# Substitutions in a minibinder against a GNAT family N-acetyltransferase

The target is a GNAT family N-acetyltransferase from Nonomuraea.

Target sequence: MRQVIAMLEGLRDSAEFTWMSLAATPGTAPGTAPSTVPPSEVGWLDGDAEPEIKALLAGDAPSSYAVPGASGVRRWAGVRVGDELAAVAADAWSAPSVGLLAGVATAARFRGRGLAERVCGWMSSQLVAAHGRAALMVDDVNTAAIKVYERIGYRRLPVLACHVAAPGRHVTAT

Starting minibinder: MRRFLRFSSFSSFFEEARKELTERLNDVLEKLGKGYNYAIVESGGHLRLVLVDEENEEEAEAILKAMRDYGRSRFR

Structure prediction before any mutation:
Amino acid sequence: MRQVIAMLEGLRDSAEFTWMSLAATPGTAPGTAPSTVPPSEVGWLDGDAEPEIKALLAGDAPSSYAVPGASGVRRWAGVRVGDELAAVAADAWSAPSVGLLAGVATAARFRGRGLAERVCGWMSSQLVAAHGRAALMVDDVNTAAIKVYERIGYRRLPVLACHVAAPGRHVTAT
Amino acid sequence: MRRFLRFSSFSSFFEEARKELTERLNDVLEKLGKGYNYAIVESGGHLRLVLVDEENEEEAEAILKAMRDYGRSRFR
């Protein structure tokens, strides 16, 4: 793909993200051996959870494009430790043939317990069952999240995005 | 093999730039013997080119549609 871009003038590579996709039901999520309050099962959150989801995102994923009430954000899944919402993910911008996972966040004090992987694995299973495929977009620099998604069974998709030169000039190619 | 997917109407300001880019891109893909799926998207007052190396046409189309919506929110 970069060879194609190199032959076109006025394009700037802006591919700062990785697209990943999953076509098979995920394997078993890693278990956490409980020595403290065990986490809940993963499940769909209702509308009563929206203030908690917003608070979690504001503290732990403030740049998330998926927020409760935003256009295309359909529903949220999560896991609790005691009464506290510990990790979440969104079903957002899904198409009929591809379910999209977004809005992944884990509260800082609950990190390192595999909770994001459990929520994402559960959500991915739901999306594959409903749509035949699951997909997501993740920043290239977020290598920790990419590894979690690979353990669930996602594969990287080769995608390249470019900005076109400012309007008012002809796009030329060599 | 390769597809051009138009997801939205372009302003008249961008339509000539889009047509010219489409023609040049198709020429380059043919010269290279490449069959990438692609879209040209108007987002944040700019045109963007997105290429996908995915042979499954339904998945490529879903990715390009999702990137249109994400691109408007993520890349300003």

Every structure and binding outcome here is predicted rather than measured.

## L25Q, E58R and Y70P

What do L25Q, E58R and Y70P do to the starting binder, our first baseline?

They are predicted to weaken binding and are dropped. In the baseline, Leu25 in the first helix meets target Leu8, while in the second helix Tyr70 lies against target Trp19, Trp93 and Met137 and Glu58 has no steady partner. The variant cannot be placed reliably. Lost nonpolar contact or a helix disrupted by proline could be responsible.

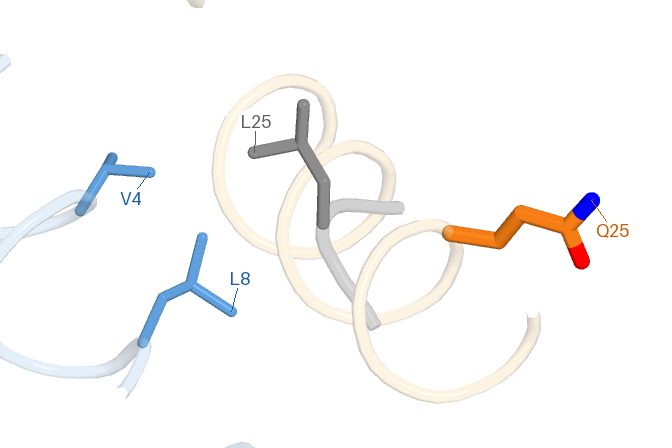
L25Q near target Val4 and Leu8, with the variant laid onto the baseline pose; close-ups show old side chains in gray, new ones in orange and target residues in blue. Only one of the repeated predictions is pictured each time, with dashes for its possible hydrogen bonds; the discussion ignores those that don't recur across predictions.

## M67I

Does M67I matter in the second helix?

Predicted binding is about the same, so methionine stays. Isoleucine keeps the contact with target Val159 and trades Phe17 for Trp19, suggesting that this nonpolar patch accepts different side-chain shapes.

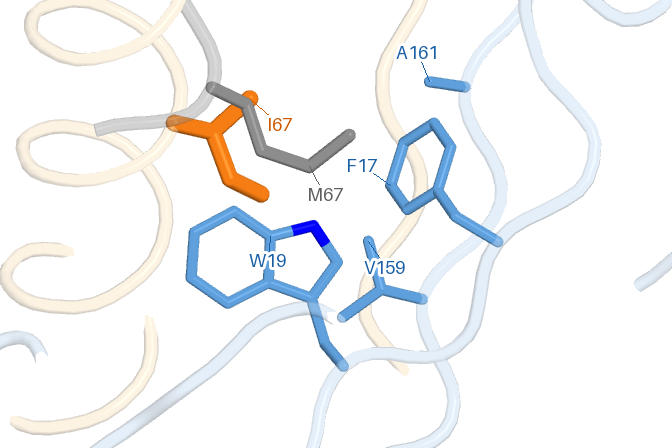
M67I with target Phe17, Trp19, Val159 and Ala161.

## V28E, R48Q and L51V

How do V28E, R48Q and L51V fare together?

The combination is computed to be unfavorable and is set aside, with no dependable pose. Binder Val28 normally sits against target Val4, Met7 and Leu8, an oily setting that probably suits glutamate poorly. In the binder's second strand, valine may fall short of target Met1 and Ile5, which Leu51 reaches, while Arg48 has only glancing contacts to lose. No single cause is isolated.

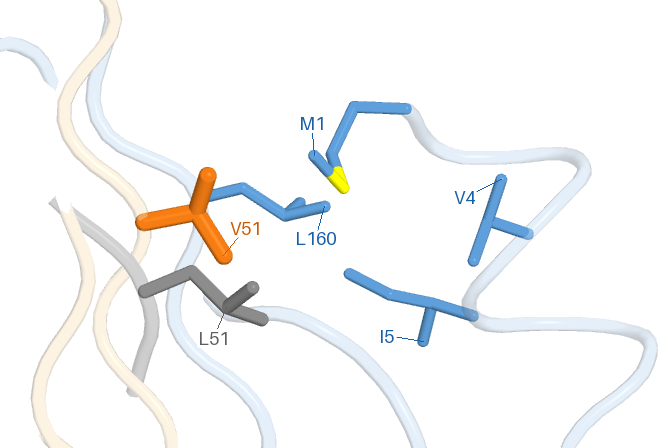
L51V with target Met1, Val4, Ile5 and Leu160.

## L47M and L51I

What follows from L47M and L51I in the second strand?

They are predicted to strengthen binding, and this variant becomes the baseline. Both positions keep their backbone hydrogen bonds, to target Val164 and Leu160 respectively. Met47 still rests against Val164, and Ile51 retains Met1 but loses Ile5. Binder Leu49 gains contact with target Leu11 and Cys162, and binder Glu54 with Leu157. The strand may seat better overall, though neither substitution can be credited alone.

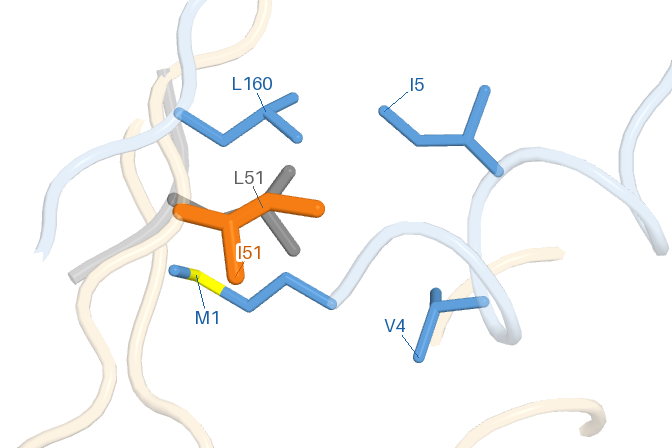
L51I with target Met1, Val4, Ile5 and Leu160.

## I51E

What happens with I51E?

It is predicted to diminish binding sharply and is rejected. Ile51 lies against target Met1 while its backbone pairs with Leu160, and with glutamate no convincing complex emerges. Burying a charge among nonpolar side chains is the likely cost.

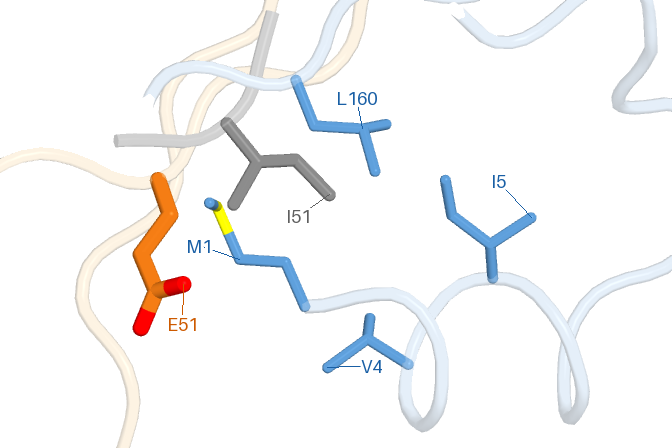
I51E near target Met1, Val4, Ile5 and Leu160, with the variant laid onto the baseline pose.

## N56S, A62D and D69R

Do N56S, A62D and D69R shift the balance?

They are computed to be roughly neutral, and the baseline stands. Where Ala62 only grazes target Ser97 and Val98, aspartate hydrogen-bonds to Ser97, contacts Val98 and forms a salt bridge with Arg133. Arg69 brushes target Trp93, Ser94 and Ala95, and loop position 56 remains without a steady partner. The new polar bonds may merely repay the cost of displacing water.

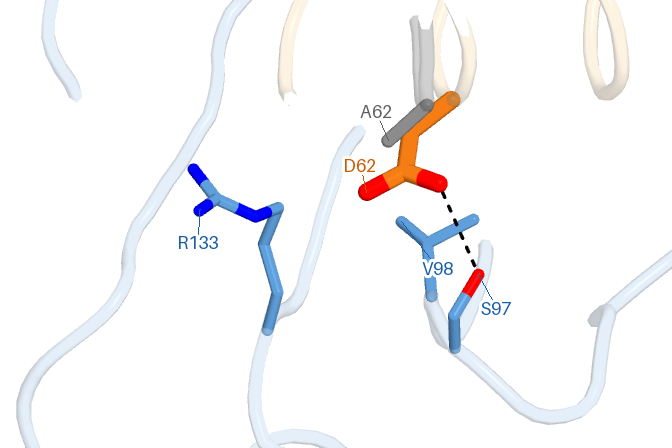
A62D with target Ser97, Val98 and Arg133.

## M67L

How does M67L compare?

Little change in binding is expected, and it is not adopted. In the current baseline, Met67 touches target Trp19, Met137 and Val159; leucine touches Phe17 and Met137, and binder Asp53 loses its backbone hydrogen bond to target Pro158. Similarly sized nonpolar residues seem interchangeable here.

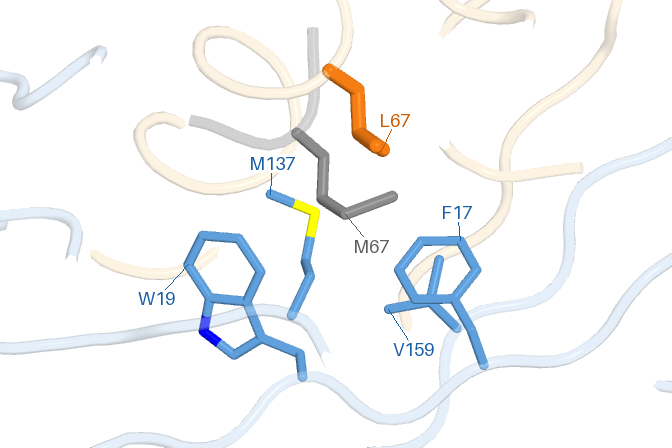
M67L with target Phe17, Trp19, Met137 and Val159.

## L21Q, L32F and I51Y

What is the effect of L21Q, L32F and I51Y?

They are expected to hurt binding badly and are discarded. The variant has no trustworthy pose. In the baseline, binder Leu21 covers target Val164, Leu32 meets Gln3, Val4 and Met7, and Ile51 meets Met1. Glutamine makes a nonpolar contact polar, and the aromatic rings may crowd the target, but these effects cannot be separated.

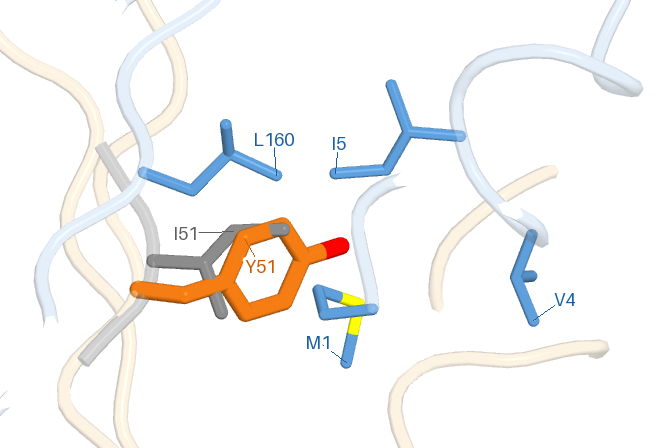
I51Y with target Met1, Val4, Ile5 and Leu160.

## Y36F, V52F and M67A

Where do Y36F, V52F and M67A lead?

Binding is predicted to weaken, so none is kept. Phe36 preserves the loop's contact with target Met1 and Val4 but lacks tyrosine's hydroxyl for bonding to the Met1 backbone. Ala67 gives up target Trp19, Met137 and Val159, touching only Phe17. Phe52 reaches target Val159 and other contacts rearrange, including loss of the backbone bond between binder Asp53 and target Pro158. Together, the losses apparently outweigh the gains.

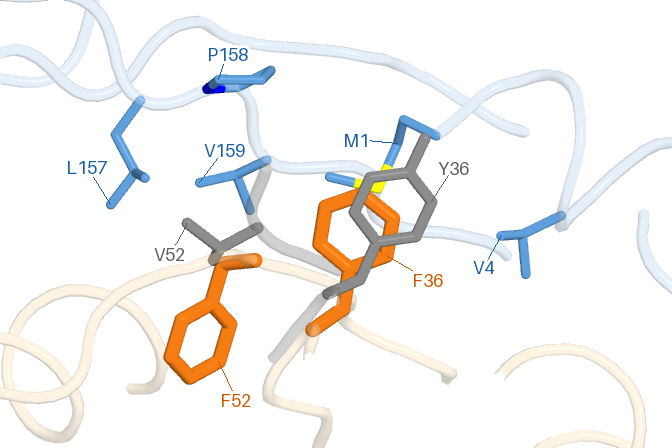
Y36F and V52F with target Met1, Val4, Leu157, Pro158 and Val159.

## N56S and E59N

What comes of pairing N56S with E59N?

The pair is computed to be unfavorable and is left behind. Binder Glu59, in the second helix, hydrogen-bonds to target Ser21 and forms salt bridges with Arg133 and Arg155; asparagine merely rests against Arg133. Binder Glu54 also loses its bridge to Arg155, and Leu49 loses target Leu11 and Cys162. Position 56 has no steady contact either way, so E59N is the likelier cause, perhaps through this wider loosening.

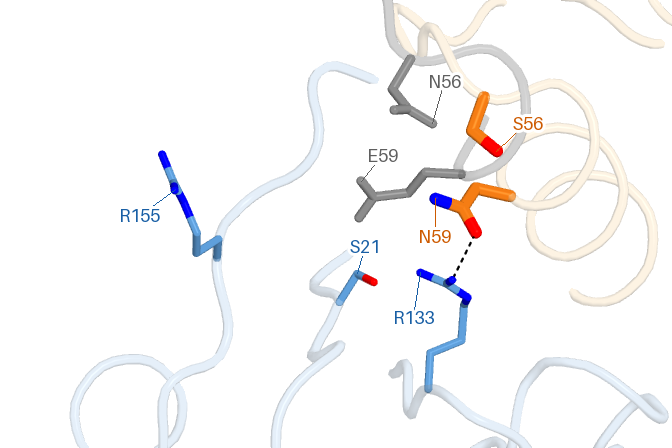
E59N and N56S with target Ser21, Arg133 and Arg155.

## V50M, D53M and A66Y

What do V50M, D53M and A66Y change?

Predicted binding hardly moves, and the baseline is retained. Ala66 touches target Trp19, while tyrosine also reaches Ala95, Val98 and Leu100 and hydrogen-bonds to the Trp93 backbone. Met53 keeps the backbone bond to target Pro158 and adds Met1, and position 50 stays marginal. However, binder Tyr36 loses target Met1 and binder Leu29 loses Val4, possibly canceling the gains.

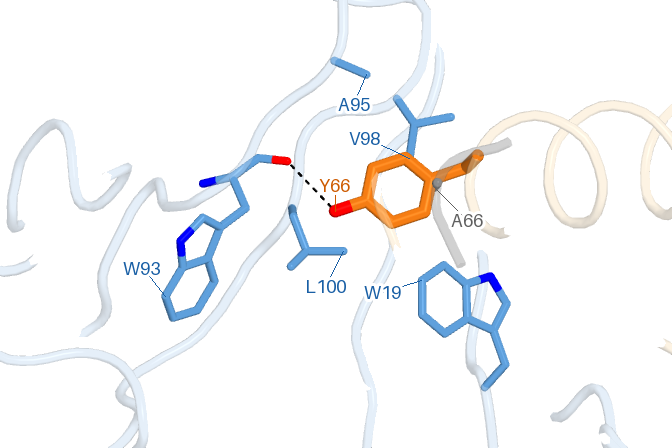
A66Y with target Trp19, Trp93, Ala95, Val98 and Leu100.

## R24H

Does R24H make a difference in the first helix?

It is computed to be about neutral, so arginine remains. Histidine makes fuller contact with target Leu8, which arginine only skims, but that contact seems to add little.

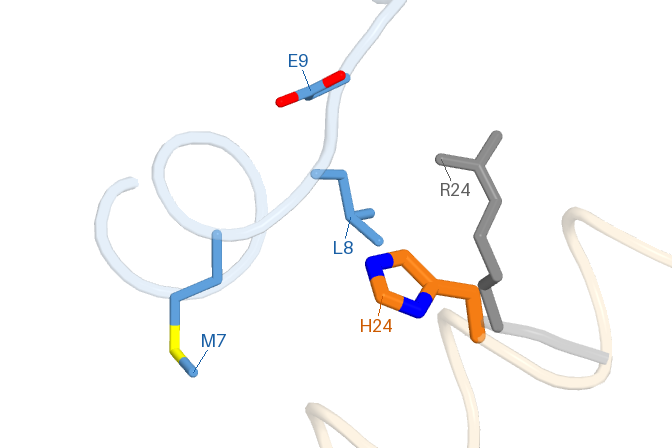
R24H with target Met7, Leu8 and Glu9.

## E54M and E59Q

How does the binder respond to E54M and E59Q?

They are predicted to diminish binding and are not carried forward. The pose becomes uncertain. In the baseline both glutamates form salt bridges with target Arg155, and Glu59 also pairs with Arg133. Removing both charges may leave these arginines without a nearby acidic partner.

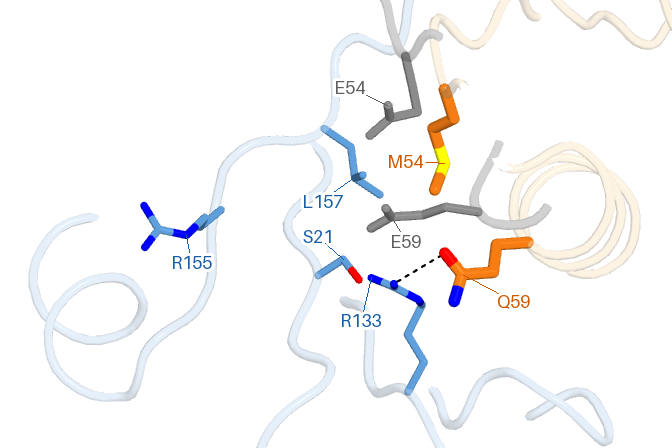
E59Q and E54M with target Ser21, Arg133, Arg155 and Leu157.

## L49I

What does L49I do in the second strand?

It is expected to hurt binding, so leucine stays. Leu49 fits against target Leu11 and Cys162 and pairs with the Cys162 backbone, whereas the variant yields no reliable arrangement. The two side chains are isomers, so isoleucine's branching next to the backbone is probably what fits poorly.

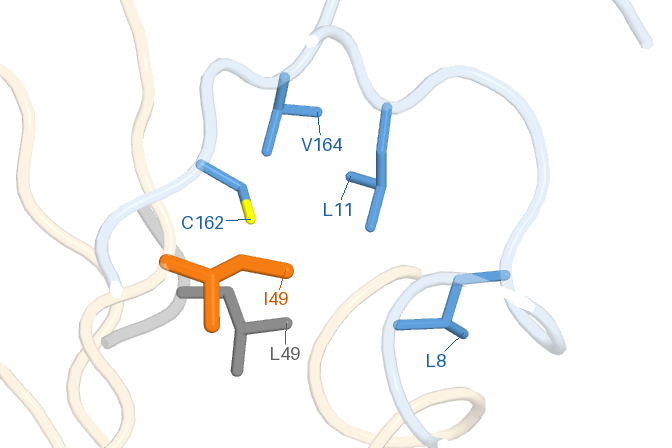
L49I with target Leu8, Leu11, Cys162 and Val164.

## L29I, Y70E and S73I

What results from L29I, Y70E and S73I?

Weaker binding is predicted, and the variant is dropped. Binder Tyr70 lies among target Trp93, Leu100 and Met137, while glutamate contacts Pro96 instead. Ile29 nearly loses leucine's contact with target Val4, and Ile73 reaches Trp19 where serine grazes Trp93. Replacing a ring with a charge in a nonpolar patch is a plausible cause, though it is not tested alone.

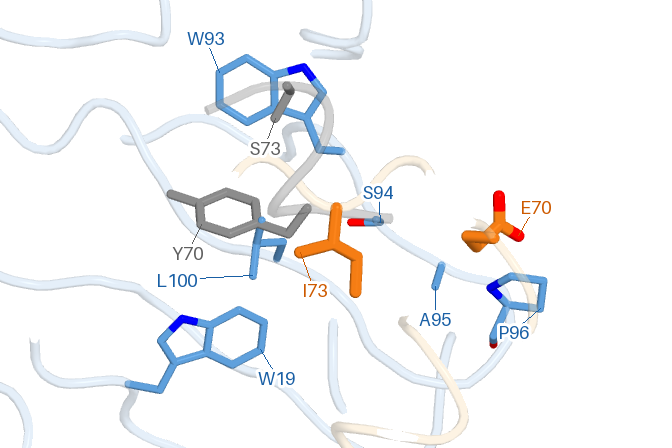
Y70E and S73I with target Trp19, Trp93, Ser94, Ala95, Pro96 and Leu100, with the old binder laid onto the new pose.

## R48K, E59P and D69R

How do R48K, E59P and D69R work out?

They are predicted to boost binding and form the new baseline. Lys48 keeps arginine's contact with target His163, and Arg69 lies against Trp93, where aspartate has no steady partner. Pro59 gives up glutamate's polar bonds and touches target Val98, while binder Glu54 switches its salt bridge from Arg155 to Arg133. Binder Tyr70 gains target Trp19, and Phe75 gains Cys162.

Glu59's salt bridges are therefore dispensable in this combination. Proline may be tolerated because it sits near the start of its helix, but the credit cannot be divided.

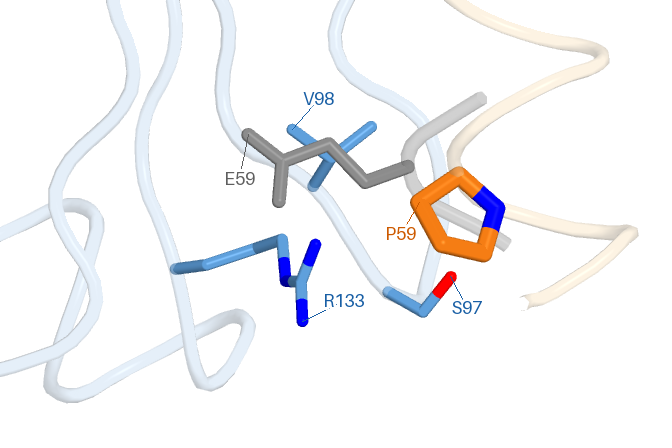
E59P with target Ser97, Val98 and Arg133, with the old binder laid onto the new pose.

## L25I

What about L25I in the first helix?

It is computed to be favorable and is kept. Isoleucine has less contact with target Leu8 than leucine does, so local contacts do not explain the gain. Elsewhere, binder Asp53 gains target Met1, Glu54 returns from Arg133 to Arg155 and Leu157, and binder Met67 and Arg74 leave target Phe17. The binder may settle slightly differently as a whole.

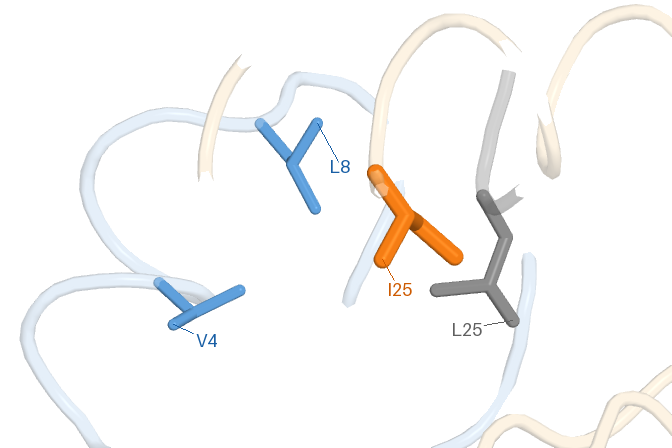
L25I with target Val4 and Leu8.

## The final design

Which design comes out best?

The last variant does, carrying L25I, L47M, R48K, L51I, E59P and D69R. It is predicted to bind far better than the starting design, with a confidently modeled interface.

Final minibinder: MRRFLRFSSFSSFFEEARKELTERINDVLEKLGKGYNYAIVESGGHMKLVIVDEENEEPAEAILKAMRRYGRSRFR

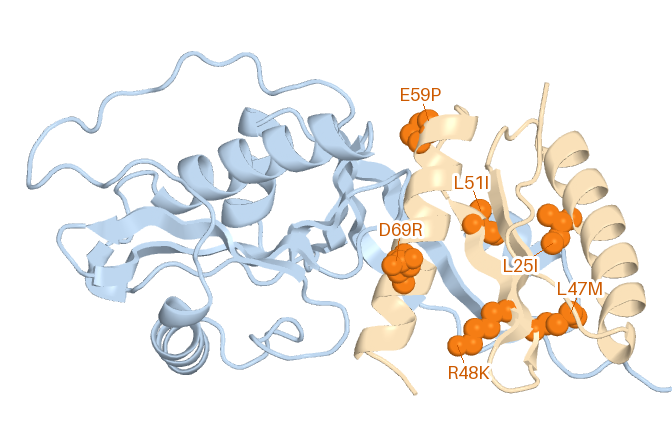
The final complex, with the target in pale blue, the binder in pale orange and side chains that differ from the start as orange spheres.

## What the target wants

What do the predictions favor in a binder?

They favor a strand whose backbone pairs with the target's, linking binder positions 47, 49, 51 and 53 to target Val164, Cys162, Leu160 and Pro158. Side-chain shape matters along it: leucine is preferred to isoleucine at 49, and isoleucine or leucine suits 51.

In the first helix, the favored designs keep aliphatic residues at 21, 25, 28, 29 and 32, a face that covers target Val4, Met7, Leu8 and Val164. Binder Tyr36 adds a hydrogen bond to the target's Met1 backbone.

In the second helix, binder Ile63, a medium-sized nonpolar residue at 67 and aromatic Tyr70 cover the patch around target Trp19, with binder Arg69 bonding to the backbone of target Trp93 and Ser94. Target Arg155 and Arg133 are matched by acidic partners, binder Glu54 and Glu58 in the final model.

The predictions argue most clearly against a negative charge at 51 and isoleucine at 49. Evidence from combined substitutions also discourages polar residues on the first helix's nonpolar face, a bulky ring at 51, alanine at 67 and loss of the ring at 70. Extra contacts alone often leave predicted binding unchanged.